The target was PTS sugar transporter subunit IIA, with the sequence: MILTQILHPNCVKVPVENSEKEAVITELIDLLDSNGLFSDRDVALDAVLTRERTRSTGIGAGIAIPHGKCNAVKELIMAIGIAREPIEFDSVDGKPVKILIFLVSPANQTGPHIQALAAISKLMLNEEFKQKLEQAVSADEVYKLLNEIDN

The starting binder was a nanobody, numbered sequentially along its chain: QVQLQESGGGLVQPGGSLRLSCAASGFTSNALTMSWVRQAPGEGREWVSAISDDGESTYYADSVKGRFTIARDNVKNTLYLLMDSLKSDDTAVYYCARLEIDPRTGDLRVIWGQGTQVTVSS

In silico complex, binder last:
Amino acid sequence: MILTQILHPNCVKVPVENSEKEAVITELIDLLDSNGLFSDRDVALDAVLTRERTRSTGIGAGIAIPHGKCNAVKELIMAIGIAREPIEFDSVDGKPVKILIFLVSPANQTGPHIQALAAISKLMLNEEFKQKLEQAVSADEVYKLLNEIDN
Amino acid sequence: QVQLQESGGGLVQPGGSLRLSCAASGFTSNALTMSWVRQAPGEGREWVSAISDDGESTYYADSVKGRFTIARDNVKNTLYLLMDSLKSDDTAVYYCARLEIDPRTGDLRVIWGQGTQVTVSS
């Protein structure tokens, strides 16, 4: 999976403005919506919040992967947020989150959804790359880092 | 449903070695990563090590680098943690954790084992 094919360059936010879990989820949904990626912003937000409330997507080591499936998108899309003020996320290791990687997919596209989650989880084991993401000072820097890994 | 069972913990002197095992049983699943996470008394959980499903990517916490080795045996569905040069600070309950995805729904979840106690004491 080539992640720069599902990440719009304008769907990276460094830093995120909110420091509360559901507020930052809303912030990144609104970023995606402002780029014209949702036919119904409220449907997409509800899908991601409902999934997150079931079980935190904070998978440890400062990373969360908020995600949802809904019919408000035509294809799998991604956003990335970097937090300067770490966000309490009820993560599996009890640590706050610094890197948020958002995925929203159409309800009927489970294959690409799974492939994206697999690629992200494997990439986040790369300690050097993860540190570079945490230290990024701009959205352009994040996109360039991801593009370098894809090539 | 996948279940995880850790074994291999025990009492060991400083400088000693242990090998932890985590056997996975149950339905076929889409594992993304397998991890060792520890919790010392009165403390939060600490990610010790992780490995990707294909074995190509690994993670080690700074506190264990060069002393611990993660490995997996896909034939036996078993995750290992080889712990060398153990210190008193390594005393904790060690949990096996599996990051997986429901192939039908795409739901991401973490499955935990019951834990195995490691005690490093003279």
């Amino acid at each position: 999976m080539i992640l720069t094919q599902i990440l719009h360059p304008n769907c990276v936010k460094v830093p995120v403005e909110n420091s509360e879990k559901e507020a930052v989820i809303t912030e990144l949904i609104d970023l995606l919506d402002s780029n014209g990626l949702f036919s119904d912003r409220d449907v997409a937000l509800d899908a991601v919040l409902t999934r997150e409330r079931t079980r935190s997507t904070g998978i440890g080591a400062g990373i969360a992967i908020p995600h949802g499936k809904c019919n408000a998108v035509k294809e799998l899309i991604m956003a990335i947020g970097i937090a300067r003020e770490p966000i309490e996320f009820d993560s599996v290791d009890g640590k706050p989150v610094k890197i948020l990687i958002f995925l929203v997919s159409p309800a009927n596209q489970t294959g690409p959804h799974i492939q994206a989650l697999a690629a992200i989880s494997k990439l986040m084991l790369n300690e050097e790359f993860k540190q570079k993401l945490e230290q990024a000072v701009s959205a352009d820097e994040v996109y360039k880092l991801l593009n370098e890994i894809d090539n | 449903q996948v279940q995880l069972q850790e074994s291999g913990g025990g009492l060991v002197q400083p400088g000693g070695s242990l090998r932890l095992s985590c056997a996975a049983s149950g339905f076929t699943s889409n594992a993304l990563t397998m991890s060792w996470v520890r919790q010392a008394p009165g403390e939060g959980r600490e990610w010790v090590s992780a490995i990707s499903d294909d074995g190509e990517s690994t993670y080690y916490a700074d506190s264990v680098k060069g002393r611990f080795t993660i490995a997996r045996d896909n034939v036996k569905n078993t995750l290992y943690l080889l712990m060398d040069s153990l210190k008193s600070d390594d005393t904790a309950v060690y949990y096996c954790a599996r990051l997986e995805i429901d192939p039908r729904t795409g739901d991401l979840r973490v499955i935990w084992g019951q834990g195995t106690q490691v005690t490093v004491s003279s």

Nothing was measured in the laboratory, and all structures and effects on binding are computed predictions.

The first mutant combined R104→K and G106→L in the binder's CDR3. R104 had grazed target T110, and G106 had made a backbone hydrogen bond to target H113. The pair gave a predicted gain and became the template, the design on which further mutations were made. K104 held no steady contact, whereas L106 lay against target K69, T110, H113 and I114. The leucine probably helped by covering surface that glycine could not, although the two mutations were made together.

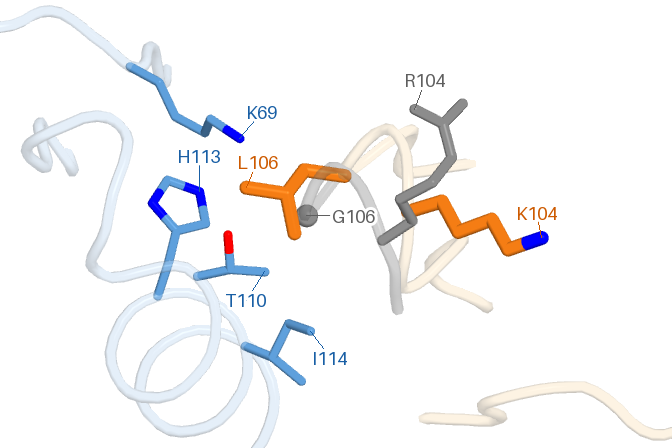
G106→L and R104→K near target K69, T110, H113 and I114, with old side chains in gray, new ones in orange and target residues in blue. Only one of the repeated predictions is pictured each time, with dashes for its possible hydrogen bonds; some don't hold up in repeat predictions, and the text doesn't count them.

In CDR2, S52→E and T58→A replaced a serine that rested against target K122 and a threonine that brushed target L125. This mutant ranked far worse and was dropped. It could not be placed reliably on the target, so no new contacts could be assigned. One possibility is that a third carboxylate beside binder D54 and E56 crowded the loop, despite the lysine opposite.

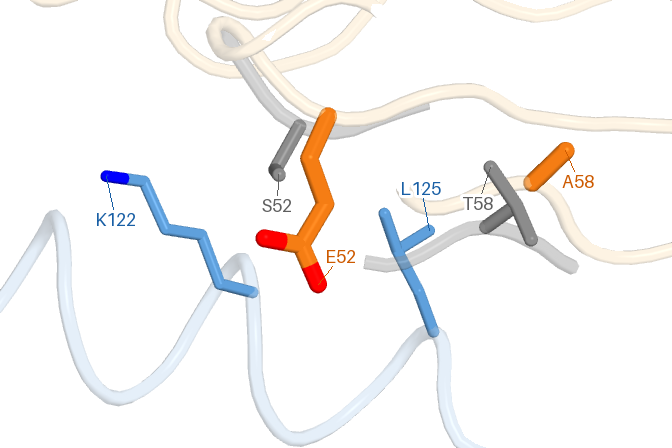
S52→E and T58→A, shown with target K122 and L125.

N30→I altered a CDR1 residue that had no lasting contact with the target. The mutation was predicted to stabilize the complex and entered the template. I30 reached target I114, suggesting that a branched nonpolar side chain extended the hydrophobic contact along this helix in a way the polar asparagine had not.

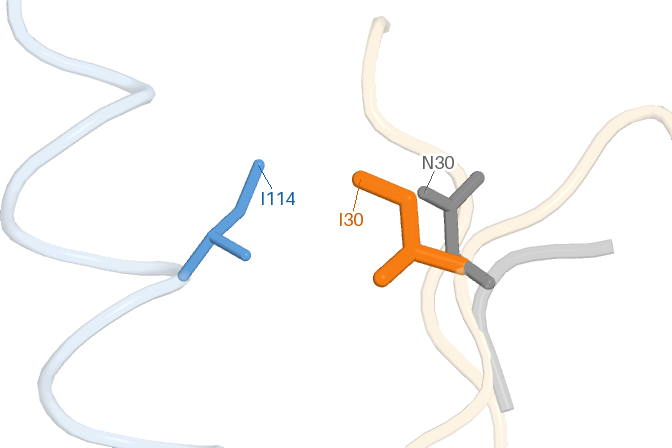
N30→I beside target I114.

A50→I, S57→I and L108→E were made together. In CDR2, A50 had skimmed target L125, and S57 had contacted target K122 and L125. In CDR3, L108 had nestled against target I59, I65 and H67, with a backbone hydrogen bond to target R51. The result was a large predicted loss, and the template stood. No trustworthy bound arrangement emerged. Placing a charge in the leucine's largely nonpolar site is a plausible cause, but the bulkier CDR2 residues may have contributed.

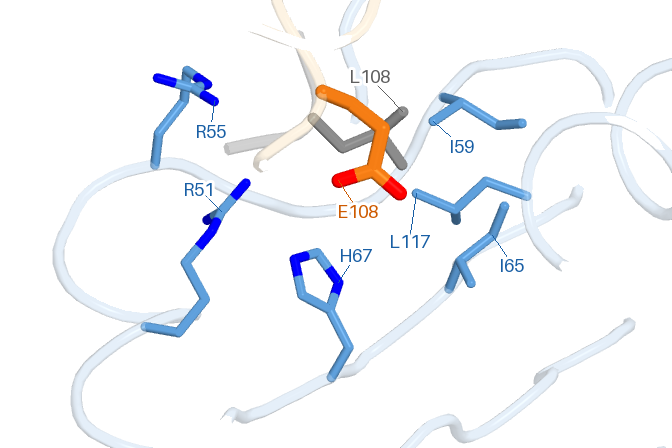
L108→E among target R51, R55, I59, I65, H67 and L117.

K104→R restored the starting arginine where the lysine, in the current template, made a backbone hydrogen bond to target K69. The ranking was essentially unchanged, so K104 stayed. R104 only grazed K69. The two basic residues appeared interchangeable here, which points to G106→L as the likely source of the first mutant's predicted gain.

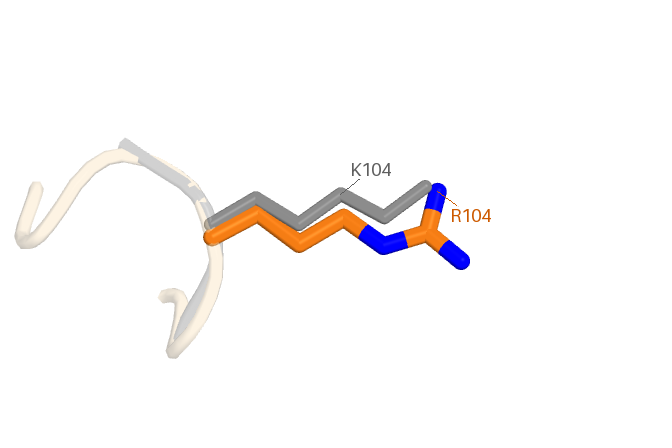
K104→R, with no target residue near enough to be drawn.

The next mutant carried S52→V, D107→E and L108→W. S52 had leaned on target K122, D107 had formed salt bridges with target R51 and R55, and L108 had occupied the site lined by target I59, I65 and H67. Together the mutations were predicted to destabilize the complex severely, and none was kept. The binder's placement became uncertain. All three side chains had grown, so crowding or a displaced salt bridge could be responsible.

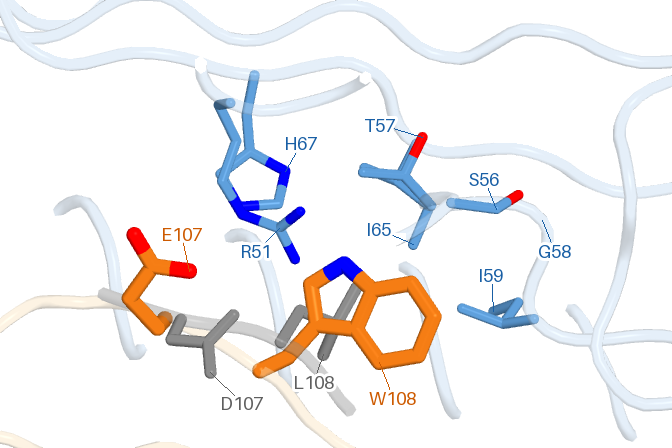
L108→W and D107→E with target R51, S56, T57, G58, I59, I65 and H67.

I51→H in CDR2 was combined with L99→W and P103→N in CDR3. L99 had contacted target I59, while I51 had lightly touched target L125 and P103 had brushed target T110 and I114. The combination ranked far worse and was discarded. H51 and W99 kept their predecessors' partners, and N103 had no steady one. Elsewhere, some contacts appeared, but binder L106 and L108 both lost interactions with target H67. The bulky tryptophan or the removal of a rigid proline may have reshaped CDR3.

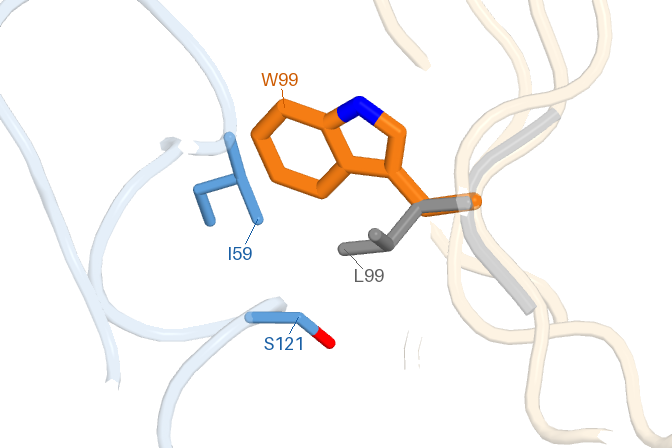
L99→W near target I59 and S121.

I101→A, K104→R and L106→G all fell in CDR3. I101 had lain against target I114 and L117, and K104 had made its backbone hydrogen bond to target K69. L106 had covered target K69, T110, H113 and I114, with a backbone hydrogen bond to target H67. This mutant ranked better and became the template. A101 retained only I114, and G106 made just glancing contacts, but new backbone hydrogen bonds joined R104 to target T110 and binder L108 to target R55. Smaller side chains may have let the loop settle more favorably. Since leucine at 106 had belonged to an earlier predicted gain, its value may depend on the residue at 101, and no single mutation could be credited.

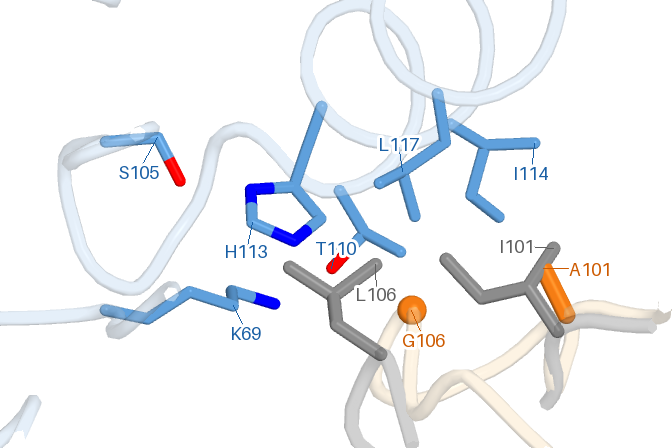
L106→G and I101→A with target K69, S105, T110, H113, I114 and L117.

T58→F put an aromatic ring at a CDR2 position in marginal contact with target L125. Neither a gain nor a loss was predicted, and the threonine was retained. F58 touched L125 just as lightly, so the ring probably lay mostly outside the interface.

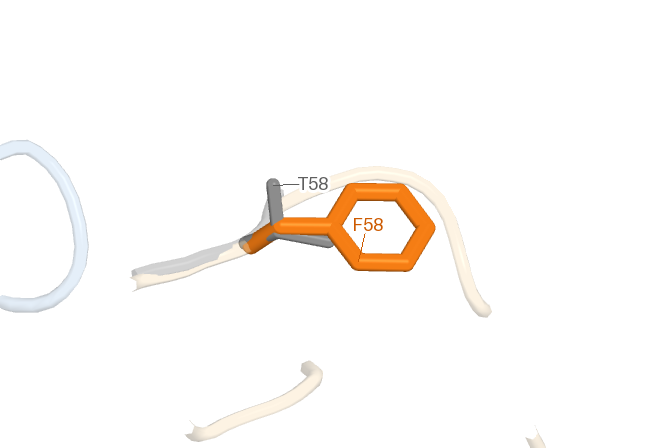
T58→F, with no target residue close enough to appear.

T33→R in CDR1 was made with T105→D and R109→E in CDR3. T33 had contacted target S121 and L125, T105 had skimmed target K69 and T110, and R109 had rested on target R55 despite their shared positive charge. The mutant ranked about level with the template and was not adopted. E109 stayed against R55 without the repulsion, R33 kept L125 but lost S121, and D105 remained peripheral. These effects may have cancelled, or each may have been small.

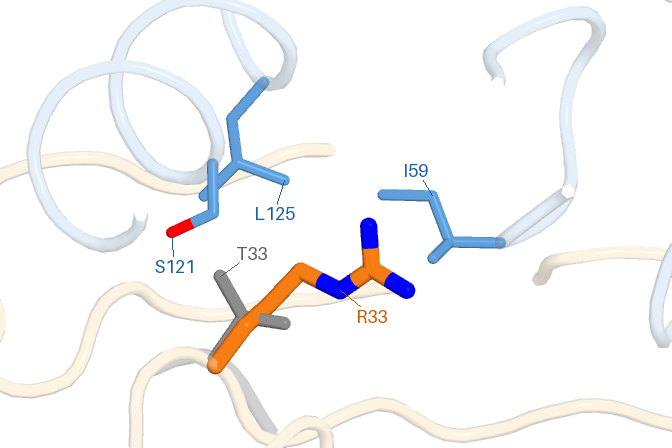
T33→R alongside target I59, S121 and L125.

S57→Q lengthened a CDR2 side chain that lay against target K122 and L125. Predicted stability hardly moved, and the serine stayed. Q57 kept both partners and also reached target N126, a polar contact that perhaps offered little over contact with water.

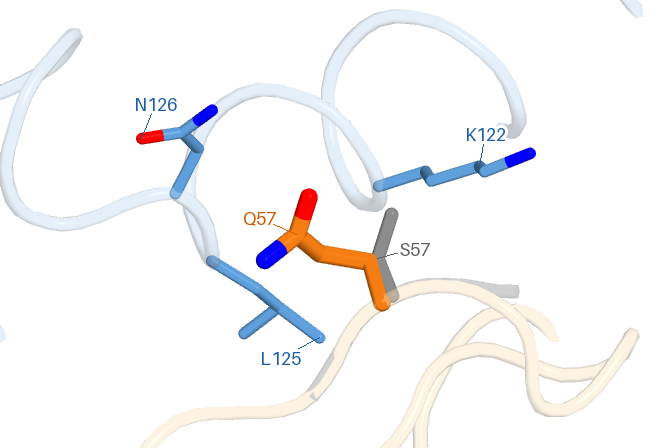
S57→Q with target K122, L125 and N126.

S57→Y and L99→Y introduced two tyrosines, the first at that same contact with target K122 and L125 and the second where CDR3 met target I59. A large loss was predicted, leaving the template as it was. Y57 kept the serine's partners, while Y99 contacted target I59 and V92 and hydrogen-bonded to the I59 backbone. However, binder T33 lost target S121, binder Y59 lost target L125, and binder W47 lost its hydrogen bond to target D93. Accommodating one or both rings may have shifted the binder at the expense of these contacts.

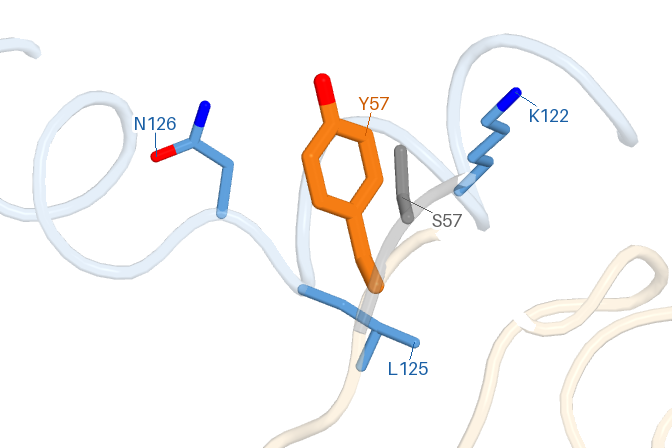
S57→Y next to target K122, L125 and N126.

L32→S, I51→Y and L99→H changed one residue in each CDR. L32 had sat on target L117 and A118, I51 had grazed target L125, and L99 had met target I59. The mutant was predicted to destabilize the complex greatly and was set aside. With no dependable model of its binding, the cause remained uncertain, though replacing two interface leucines with more polar residues would be expected to weaken hydrophobic packing.

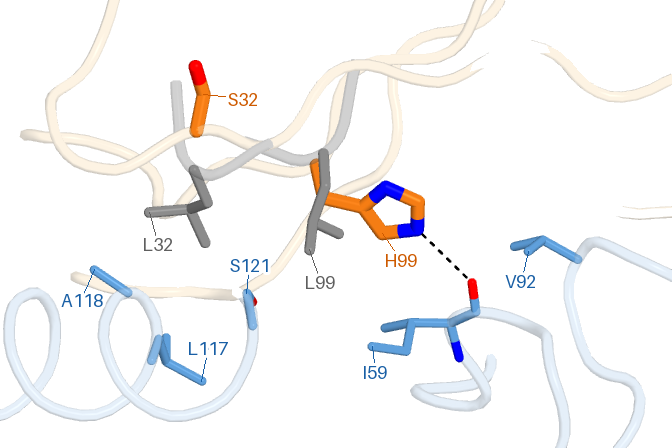
L99→H and L32→S among target I59, V92, L117, A118 and S121.

E56→D and T58→I in CDR2 were joined by T105→D in CDR3. E56 had formed a salt bridge with target K122, while T58 had only brushed target L125, and T105 target K69 and T110. No appreciable change in rank followed, and the mutations were not carried forward. D56 preserved the salt bridge, and I58 and D105 stayed at the margin, the latter also skimming target H113. Charge therefore seemed to matter more than length at position 56.

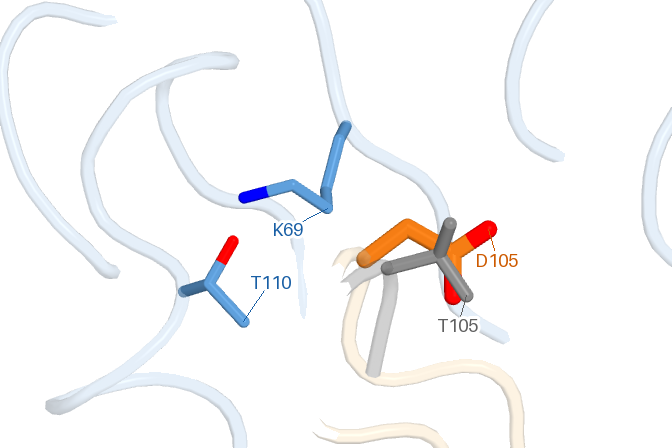
T105→D near target K69 and T110.

L108→W was then made alone. The leucine had contacted target I59, I65, H67 and L117, with backbone hydrogen bonds to target R51 and R55. This mutant ranked worse, so L108 was kept. W108 preserved the hydrogen bonds and reached target T57 and G58, but gave up I65. Binder L99 also lost target I59, and binder W47 lost target G60. The indole was probably too large to sit as leucine did, and a new hydrogen bond from binder D107 to target H67 apparently did not compensate.

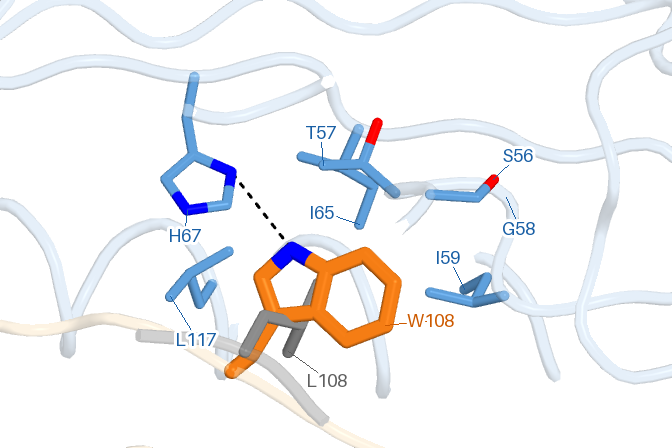
L108→W with target S56, T57, G58, I59, I65, H67 and L117.

The best design overall was the template produced by I101→A, K104→R and L106→G. Because positions 104 and 106 had reverted, it differed from the start only by N30→I and I101→A. It ranked far better than the start, and its interface was predicted with confidence.

Its sequence was: QVQLQESGGGLVQPGGSLRLSCAASGFTSIALTMSWVRQAPGEGREWVSAISDDGESTYYADSVKGRFTIARDNVKNTLYLLMDSLKSDDTAVYYCARLEADPRTGDLRVIWGQGTQVTVSS

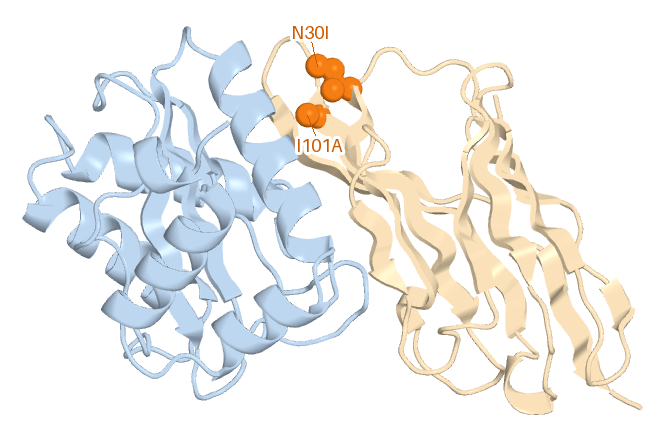
The whole final complex, with the target in pale blue, the binder in pale orange and side chains that differ from the start as orange spheres.

Against this target, the predictions favored aliphatic side chains of modest size flanked by acidic ones. Binder L108 fitted against target I59, I65, H67 and L117, with binder L99 also on I59, while binder I30, L32 and A101 covered the helical patch of target I114, L117 and A118. Acidic side chains met the target's basic residues, with binder D107 paired to R51 and R55, and binder D54 and either acid at 56 paired to K122. Binder T33 and Y59 lay on target L125, and binder W47, V110 and W112 held the target loop at V92 and D93. Binder positions 58, 104 and 105 tolerated some variation, as did 57 with glutamine. The predictions disfavored tryptophan at binder position 108. On the less direct evidence of combined mutations, they also argued against a charge at 108, aromatic replacements at 51 or 99, larger residues at 52 and a small polar residue at 32.